Client: The target is a DNA binding HTH domain-containing protein from Bacteroidia, possibly just one domain of it: MKYRTMNRKELAMELDISTSTLWRRMKKLDPVFLEHIKGHSLLLENEVKFIHENVEWRAKWEIGILDRK

The starting design is a 92-residue minibinder: SEKELIRLMKSVVKDKKSEEGQKDLSRLARIAIKEAGSDSLDEVSEYYEKKLEKIFVKVYSDLSDKELMELMEDFFSALRQRIGLILLQRNQ

Co-folded model of the target and the binder:
Amino acid sequence: MKYRTMNRKELAMELDISTSTLWRRMKKLDPVFLEHIKGHSLLLENEVKFIHENVEWRAKWEIGILDRK
Amino acid sequence: SEKELIRLMKSVVKDKKSEEGQKDLSRLARIAIKEAGSDSLDEVSEYYEKKLEKIFVKVYSDLSDKELMELMEDFFSALRQRIGLILLQRNQ
Repeated sequence: MKYRTMNRKELAMELDISTSTLWRRMKKLDPVFLEHIKGHSLLLENEVKFIHENVEWRAKWEIGILDRK
Repeated sequence: SEKELIRLMKSVVKDKKSEEGQKDLSRLARIAIKEAGSDSLDEVSEYYEKKLEKIFVKVYSDLSDKELMELMEDFFSALRQRIGLILLQRNQ
């Protein structure tokens, strides 16, 4: 997947969500990452990549837990 | 070593927001990257999720299924993100 520098409005449009939804989801990201981008109007290519990879990640191990006995 | 992995895992679970919890989270992430031998977030994450999942279920075996799943999702989401941050910093 190709990523490029963009602002938060552009990123929300790319993800097909509202800017307020993006803000709420981003608040749950790693605090070290959030501090790094704090106050920046533009998100760099690698920061956009990080958001894409993590903002909607969900685990899939429900069946594995059910096998514990 | 499995004992060191258990110690780090418990440290993060105890208080992920603390200074010690954050340091141990980063240490787990670095171990995961080294042992997986990959620059791909998905490959490193999948490799270590499978390894730590079994340990996690054993250590917290007295939790209900719901409690265990919530704890694991919180822990593994944090670990995946820290792995991603370390990989991004190394590639930039």

How does it sit?

Consultant: Mostly through its fourth helix, with help from the third. Binder Leu85 rests on target Asp30, Val32, Phe33 and Phe50, while binder Arg80 and Gln81 make hydrogen bonds nearby. Binder Met72, Phe76 and Ser77 lie against the target loop bearing Trp57 and Trp61, and binder Asp65 pairs with target Arg68. Every structure and verdict on binding here comes from computation, with nothing measured.

Client: Each step alters the baseline, the best binder so far. What do Leu63Thr, Leu68Met and Leu85Arg do together?

Consultant: They rank far worse, and the binder can no longer be placed reliably. Putting a charge where Leu85 covers a largely hydrophobic target patch is a plausible cause, but this step cannot separate the substitutions.

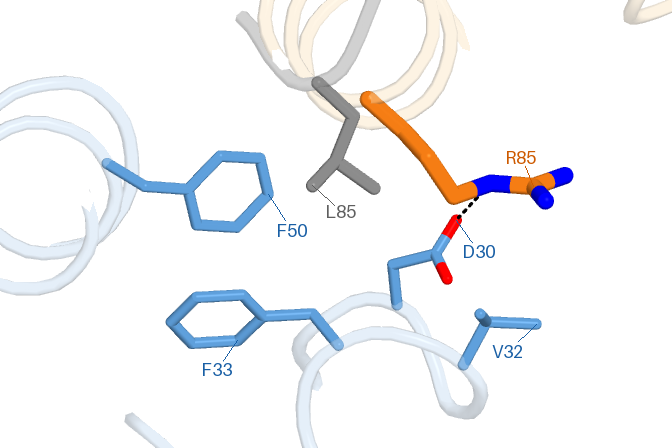
Leu85Arg beside target Asp30, Val32, Phe33 and Phe50, with the old side chain gray, the new one orange and target residues blue. These views use one predicted model apiece and draw its polar contacts as dashes; a bond that most other predictions lack is treated as absent in the text.

Client: And Arg80Lys, in helix 4?

Consultant: It ranks worse. Lysine keeps the hydrogen bond to the target's Glu53 backbone and the contact with Trp57, but loses the bond to Asn54. Arginine's branched tip can probably serve several partners more easily than a single amine can.

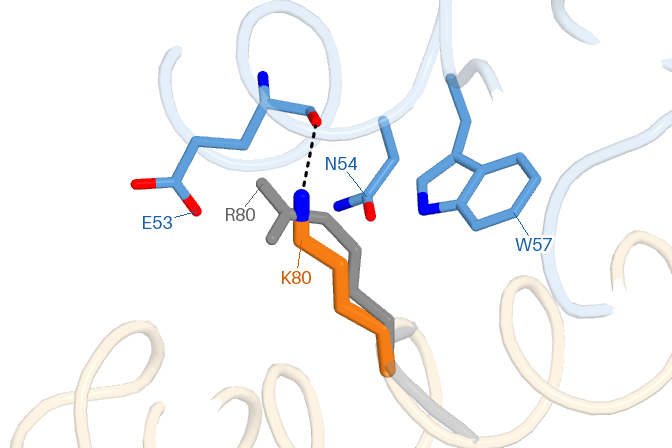
Arg80Lys with target Glu53, Asn54 and Trp57.

Client: What about Glu49Met, Glu73Asp and Gly84Ala?

Consultant: The modelled interface improves, and all three enter the baseline. In helix 3, Glu49 only grazed target Trp57, whereas methionine lies against Trp57, Ala59 and Trp61. In helix 4, Asp73 trades a salt bridge with target Arg58 for a hydrogen bond to Trp61, and Ala84 adds a methyl against target Phe50. Better coverage of aromatic rings may explain the gain, though no single substitution can claim it.

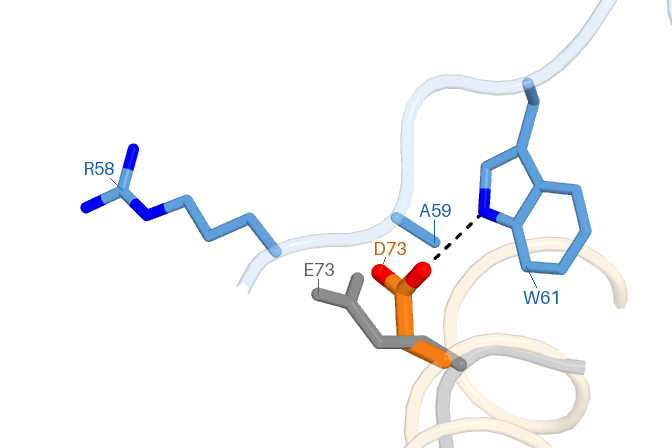
Glu73Asp with target Arg58, Ala59 and Trp61.

Client: How does Leu88Phe fare, near the end of helix 4?

Consultant: It ranks better and is kept. Both side chains touch target Asn46, so the local contacts don't explain why. Farther off, binder Leu63 and Asp65 switch from target Arg68 to Lys69, and binder Glu53 comes close to target Glu62.

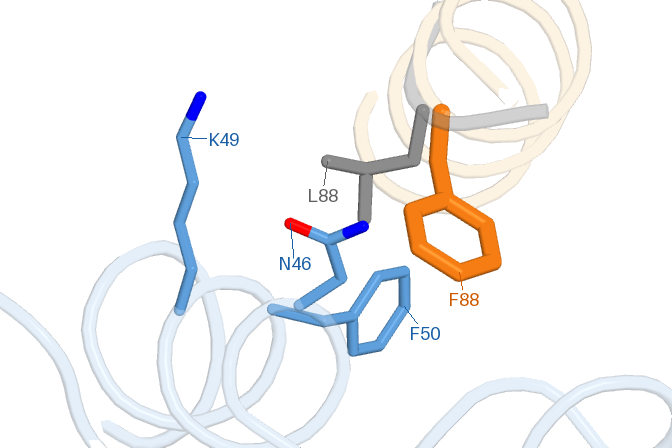
Leu88Phe with target Asn46, Lys49 and Phe50.

Client: Next is Glu53Gly, in the binder's third helix.

Consultant: The calculation favors it, so it joins the baseline. Glycine gives up most of the contact with target Trp61 and Ile65, but removes a negative charge beside target Glu62. Binder Lys54 now hydrogen-bonds to the backbone of target Gly64 and Ile65, although the links to Lys69 go. Less repulsion and more room for the target loop are likely reasons.

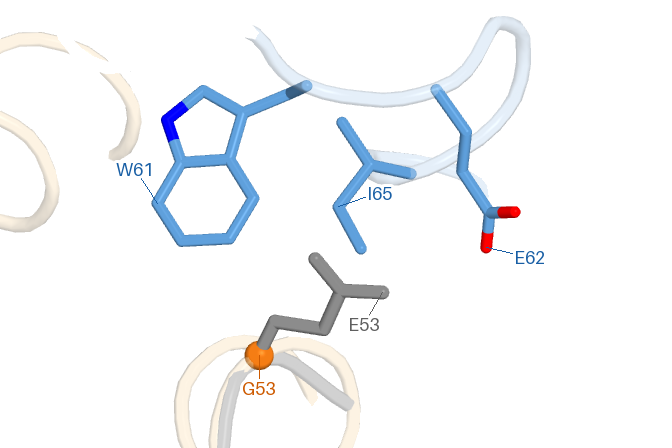
Glu53Gly with target Trp61, Glu62 and Ile65.

Client: What comes of Lys54Arg, Val57Ser and Gln92Asn?

Consultant: The modelled interface deteriorates sharply. Arg54 forms a salt bridge with target Glu62 in place of lysine's bonds to the backbone of Gly64, Ile65 and Asp67. Ser57 still touches target Arg68 but loses valine's contact with Ile65 and Leu66. The binder's terminal residue hardly reaches the target either way. A looser hold on the loop seems the likeliest cause.

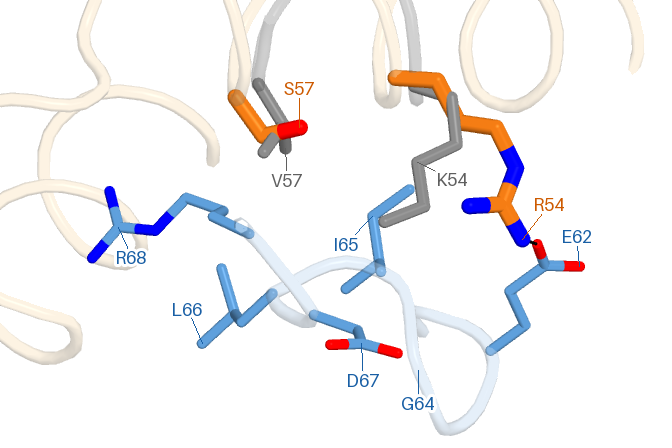
Lys54Arg and Val57Ser with target Glu62, Gly64, Ile65, Leu66, Asp67 and Arg68.

Client: And Asp73Ile?

Consultant: That ranks far worse. Isoleucine cannot reproduce the hydrogen bond to target Trp61 and scarcely reaches the ring. Binder Lys54 also loses its bonds to target Gly64 and Ile65. The position appears to suit a polar side chain, perhaps by influencing how the loop settles.

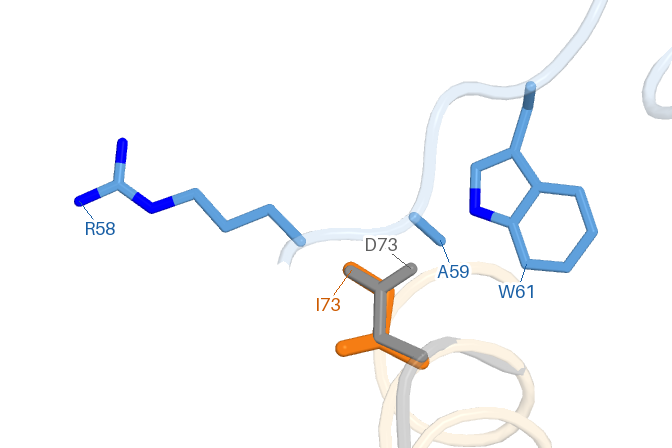
Asp73Ile with target Arg58, Ala59 and Trp61.

Client: What happens with Asp65Tyr, at the start of helix 4?

Consultant: It is strongly disfavored. Tyrosine still touches target Leu66, but cannot make the salt bridge that aspartate has regained with Arg68. Binder Lys54's backbone bonds vanish too, suggesting that the charge pair helps position this stretch of the target.

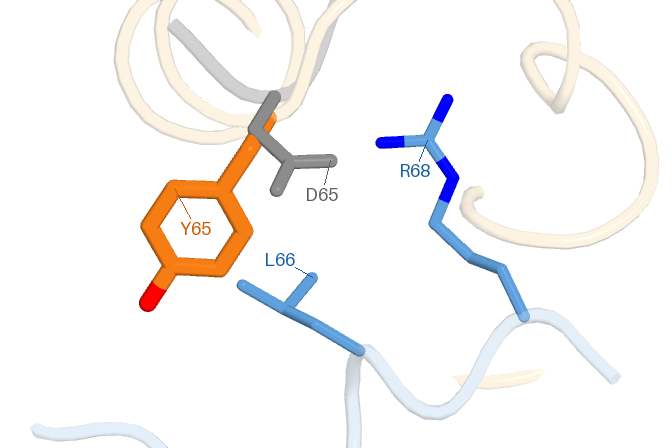
Asp65Tyr with target Leu66 and Arg68.

Client: How about Asp73Ala, Gln81Asp and Ala84Gly?

Consultant: The design ranks much worse, with no dependable binding position. The substitutions remove the group bonding to target Trp61 and the methyl against Phe50, and replace a glutamine bonded to the target's Asp30 backbone with an acid that might repel that residue. Any of these could contribute.

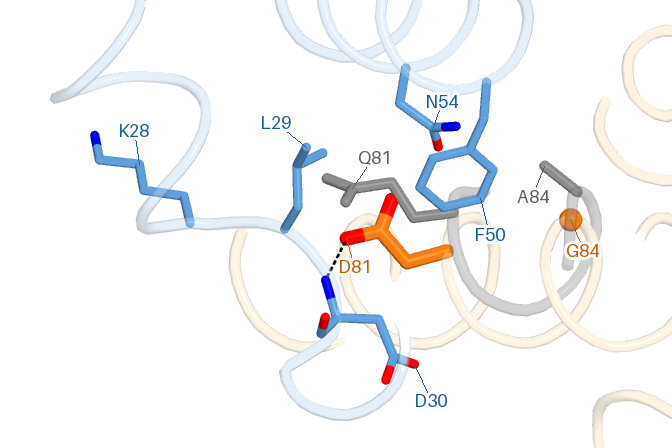
Gln81Asp and Ala84Gly with target Lys28, Leu29, Asp30, Phe50 and Asn54.

Client: What does Leu68Glu do, early in helix 4?

Consultant: The modelled interface deteriorates badly. Glutamate still touches target Leu66 and gains a salt bridge to Lys69, as does binder Asp65. Yet binder Lys54 loses its bonds to target Gly64 and Ile65. The new charge may draw the loop out of an arrangement that leucine supports.

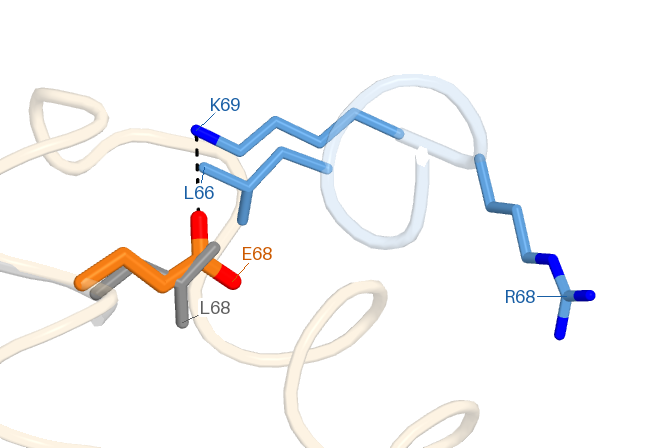
Leu68Glu with target Leu66, Arg68 and Lys69.

Client: And Leu85Arg by itself?

Consultant: It ranks far worse, and no trustworthy complex emerges. This substitution alone is therefore enough to upset the prediction. Although target Asp30 is nearby, Val32, Phe33 and Phe50 presumably need a hydrocarbon partner.

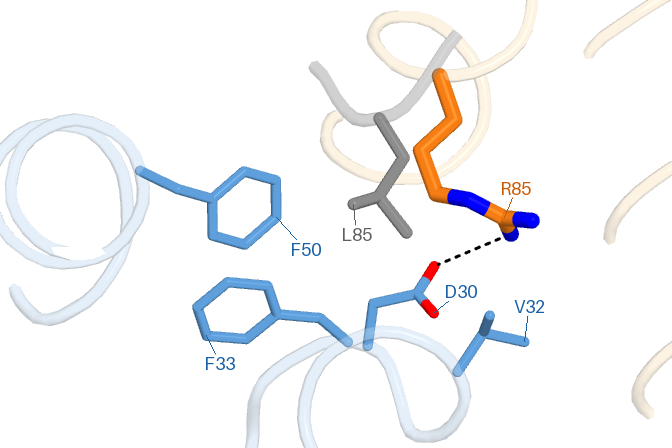
Leu85Arg with target Asp30, Val32, Phe33 and Phe50.

Client: What of Ser45Thr, in helix 3?

Consultant: It ranks better and becomes the baseline. Serine only brushed target Trp57, while threonine rests against it, probably thanks to the extra methyl. Binder Asp73 loses its hydrogen bond to target Trp61, so that bond alone is unlikely to explain the earlier preference for aspartate over isoleucine.

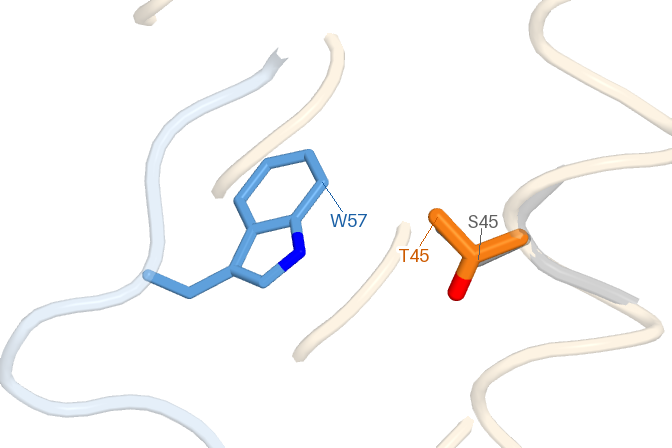
Ser45Thr with target Trp57.

Client: And Asp39Glu, in a binder loop?

Consultant: The ranking is essentially unchanged, so the baseline stands. Neither acid makes lasting contact with the target. Binder Asp73's bond to target Trp61 returns without evident benefit.

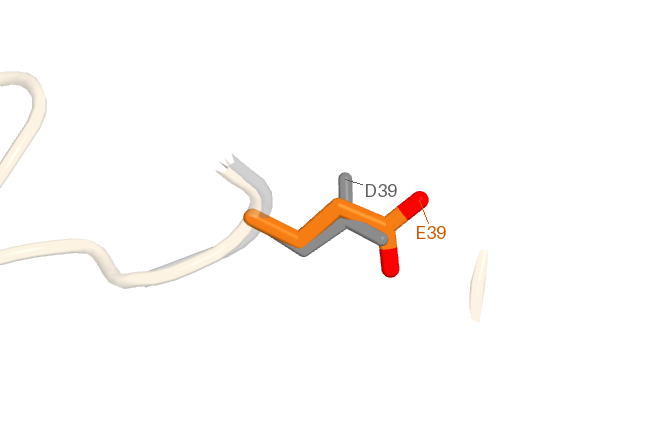
Asp39Glu, with no target residue near enough to draw.

Client: How does Arg80Phe do?

Consultant: The calculation strongly disfavors it and finds no convincing placement. A phenyl ring could in principle lie against target Trp57, but cannot hydrogen-bond to Glu53 or Asn54. Taken with the lysine result, this suggests that those bonds matter.

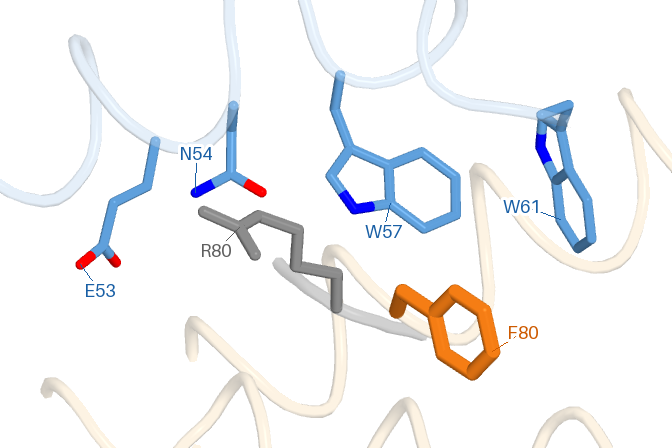
Arg80Phe with target Glu53, Asn54, Trp57 and Trp61.

Client: What about Leu85Ile?

Consultant: It ranks about level, and leucine stays. Isoleucine covers the same target residues, Asp30, Val32, Phe33 and Phe50, so hydrophobic character at this size seems to count for more than exact branching.

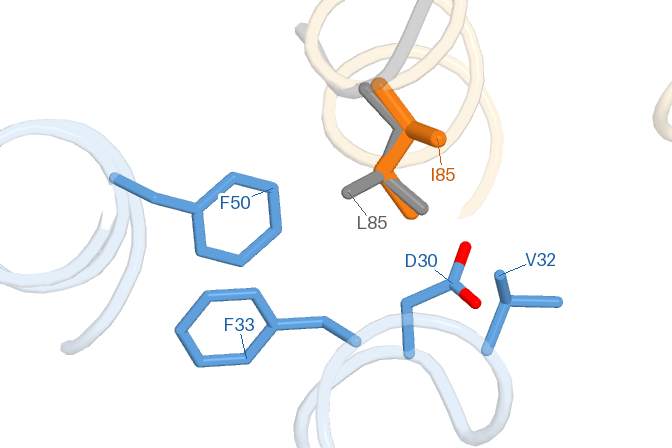
Leu85Ile with target Asp30, Val32, Phe33 and Phe50.

Client: And Phe76Met, midway along helix 4?

Consultant: There is little difference, and the baseline holds. Methionine keeps the contact with target Trp61 and also reaches Trp57, while binder Lys54 loses some backbone bonds. Gains and losses may cancel, and an aromatic ring appears optional.

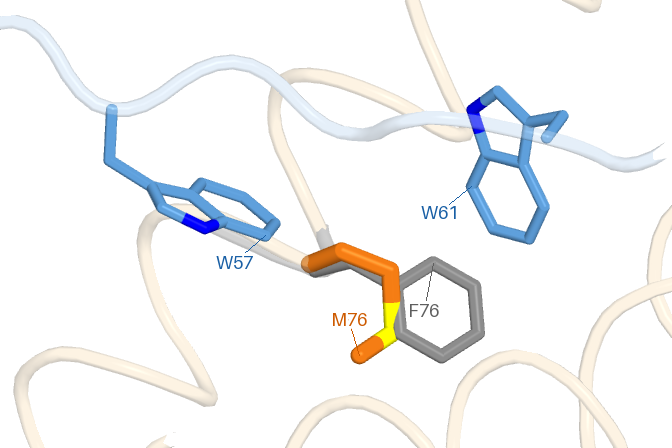
Phe76Met with target Trp57 and Trp61.

Client: What follows from Leu63Gln, Met72Gln and Phe76His?

Consultant: The modelled interface deteriorates markedly. Gln63, in a binder loop, keeps its backbone bond to target Arg68, and Gln72 still touches Trp61, but His76 contacts Trp57 instead of Trp61. Binder Lys54 loses its hold on target Ile65 and Asp67. More polar surroundings may suit Trp61 poorly, though the blame cannot be divided.

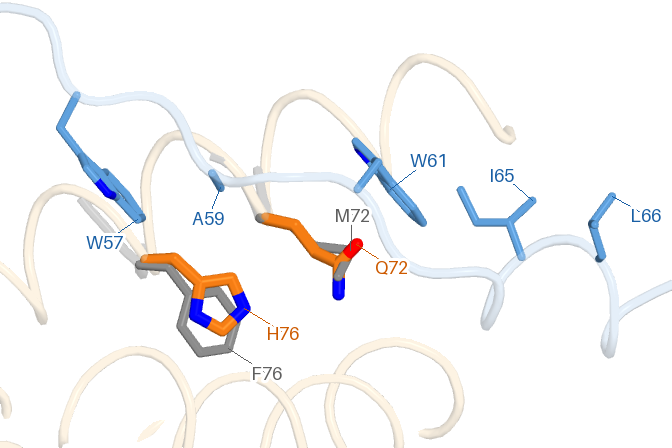
Met72Gln and Phe76His with target Trp57, Ala59, Trp61, Ile65 and Leu66.

Client: And Gln81Val?

Consultant: It ranks far worse, leaving the binder's position uncertain. Glutamine fits among target Leu29, Asp30, Phe50 and Asn54 and bonds to the Asp30 backbone. Valine is shorter and has no amide, so it probably lacks both the reach and the chemistry.

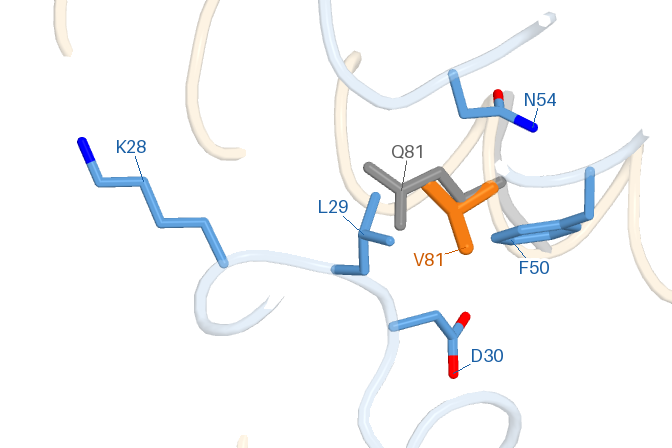
Gln81Val laid onto the earlier design's pose, with target Lys28, Leu29, Asp30, Phe50 and Asn54.

Client: What about Arg80Ala, Leu85Ala and Phe88Ala?

Consultant: They are heavily disfavored, and no reliable complex is predicted. Alanine removes Arg80's hydrogen-bonding tip and most of Leu85's hydrophobic bulk. Phe88 by now only skims target Asn46, so the other two are likelier causes, though neither is isolated here.

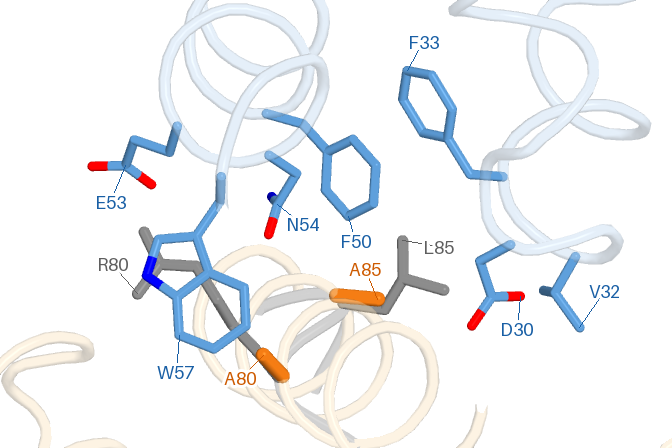
Arg80Ala and Leu85Ala laid onto the earlier design's pose, with target Asp30, Val32, Phe33, Phe50, Glu53, Asn54 and Trp57.

Client: Which design comes out best overall?

Consultant: The one carrying Ser45Thr, Glu49Met, Glu53Gly, Glu73Asp, Gly84Ala and Leu88Phe. It ranks far better than the start, and its interface is predicted with confidence: SEKELIRLMKSVVKDKKSEEGQKDLSRLARIAIKEAGSDSLDEVTEYYMKKLGKIFVKVYSDLSDKELMELMDDFFSALRQRIALILFQRNQ

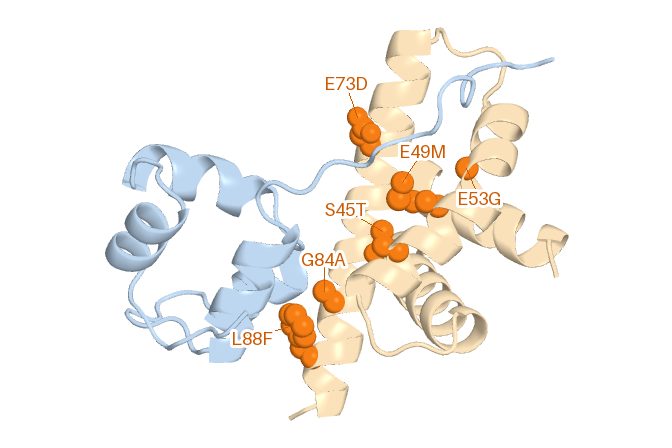
The whole final complex, with the target pale blue, the binder pale orange and side chains that differ from the start as orange spheres.

Client: So what does this target want from a binder?

Consultant: The predictions favor a helix 4 anchored by Arg80 bonding to target Glu53 and Asn54, Gln81 bonding to the target's Asp30 backbone, and leucine or isoleucine at binder position 85 covering target Val32, Phe33 and Phe50. Around target Trp57 and Trp61, they favor Thr45 and either phenylalanine or methionine at binder position 76, with Met49 and Met72 alongside, though those two are never varied alone. Farther along the target loop, the preferred arrangement has binder Lys54 bonding to the backbone, Val57 and Leu68 against target Leu66, and Asp65 paired with target Arg68.

On the binder, they prefer glycine to glutamate at position 53, aspartate to isoleucine at 73 and, for unclear reasons, phenylalanine to leucine at 88. They argue against arginine at 85, glutamate at 68, and nonpolar or aromatic replacements for Asp65, Arg80 and Gln81. A new salt bridge is no assurance of better predicted binding when it comes at the cost of bonds to the target's backbone.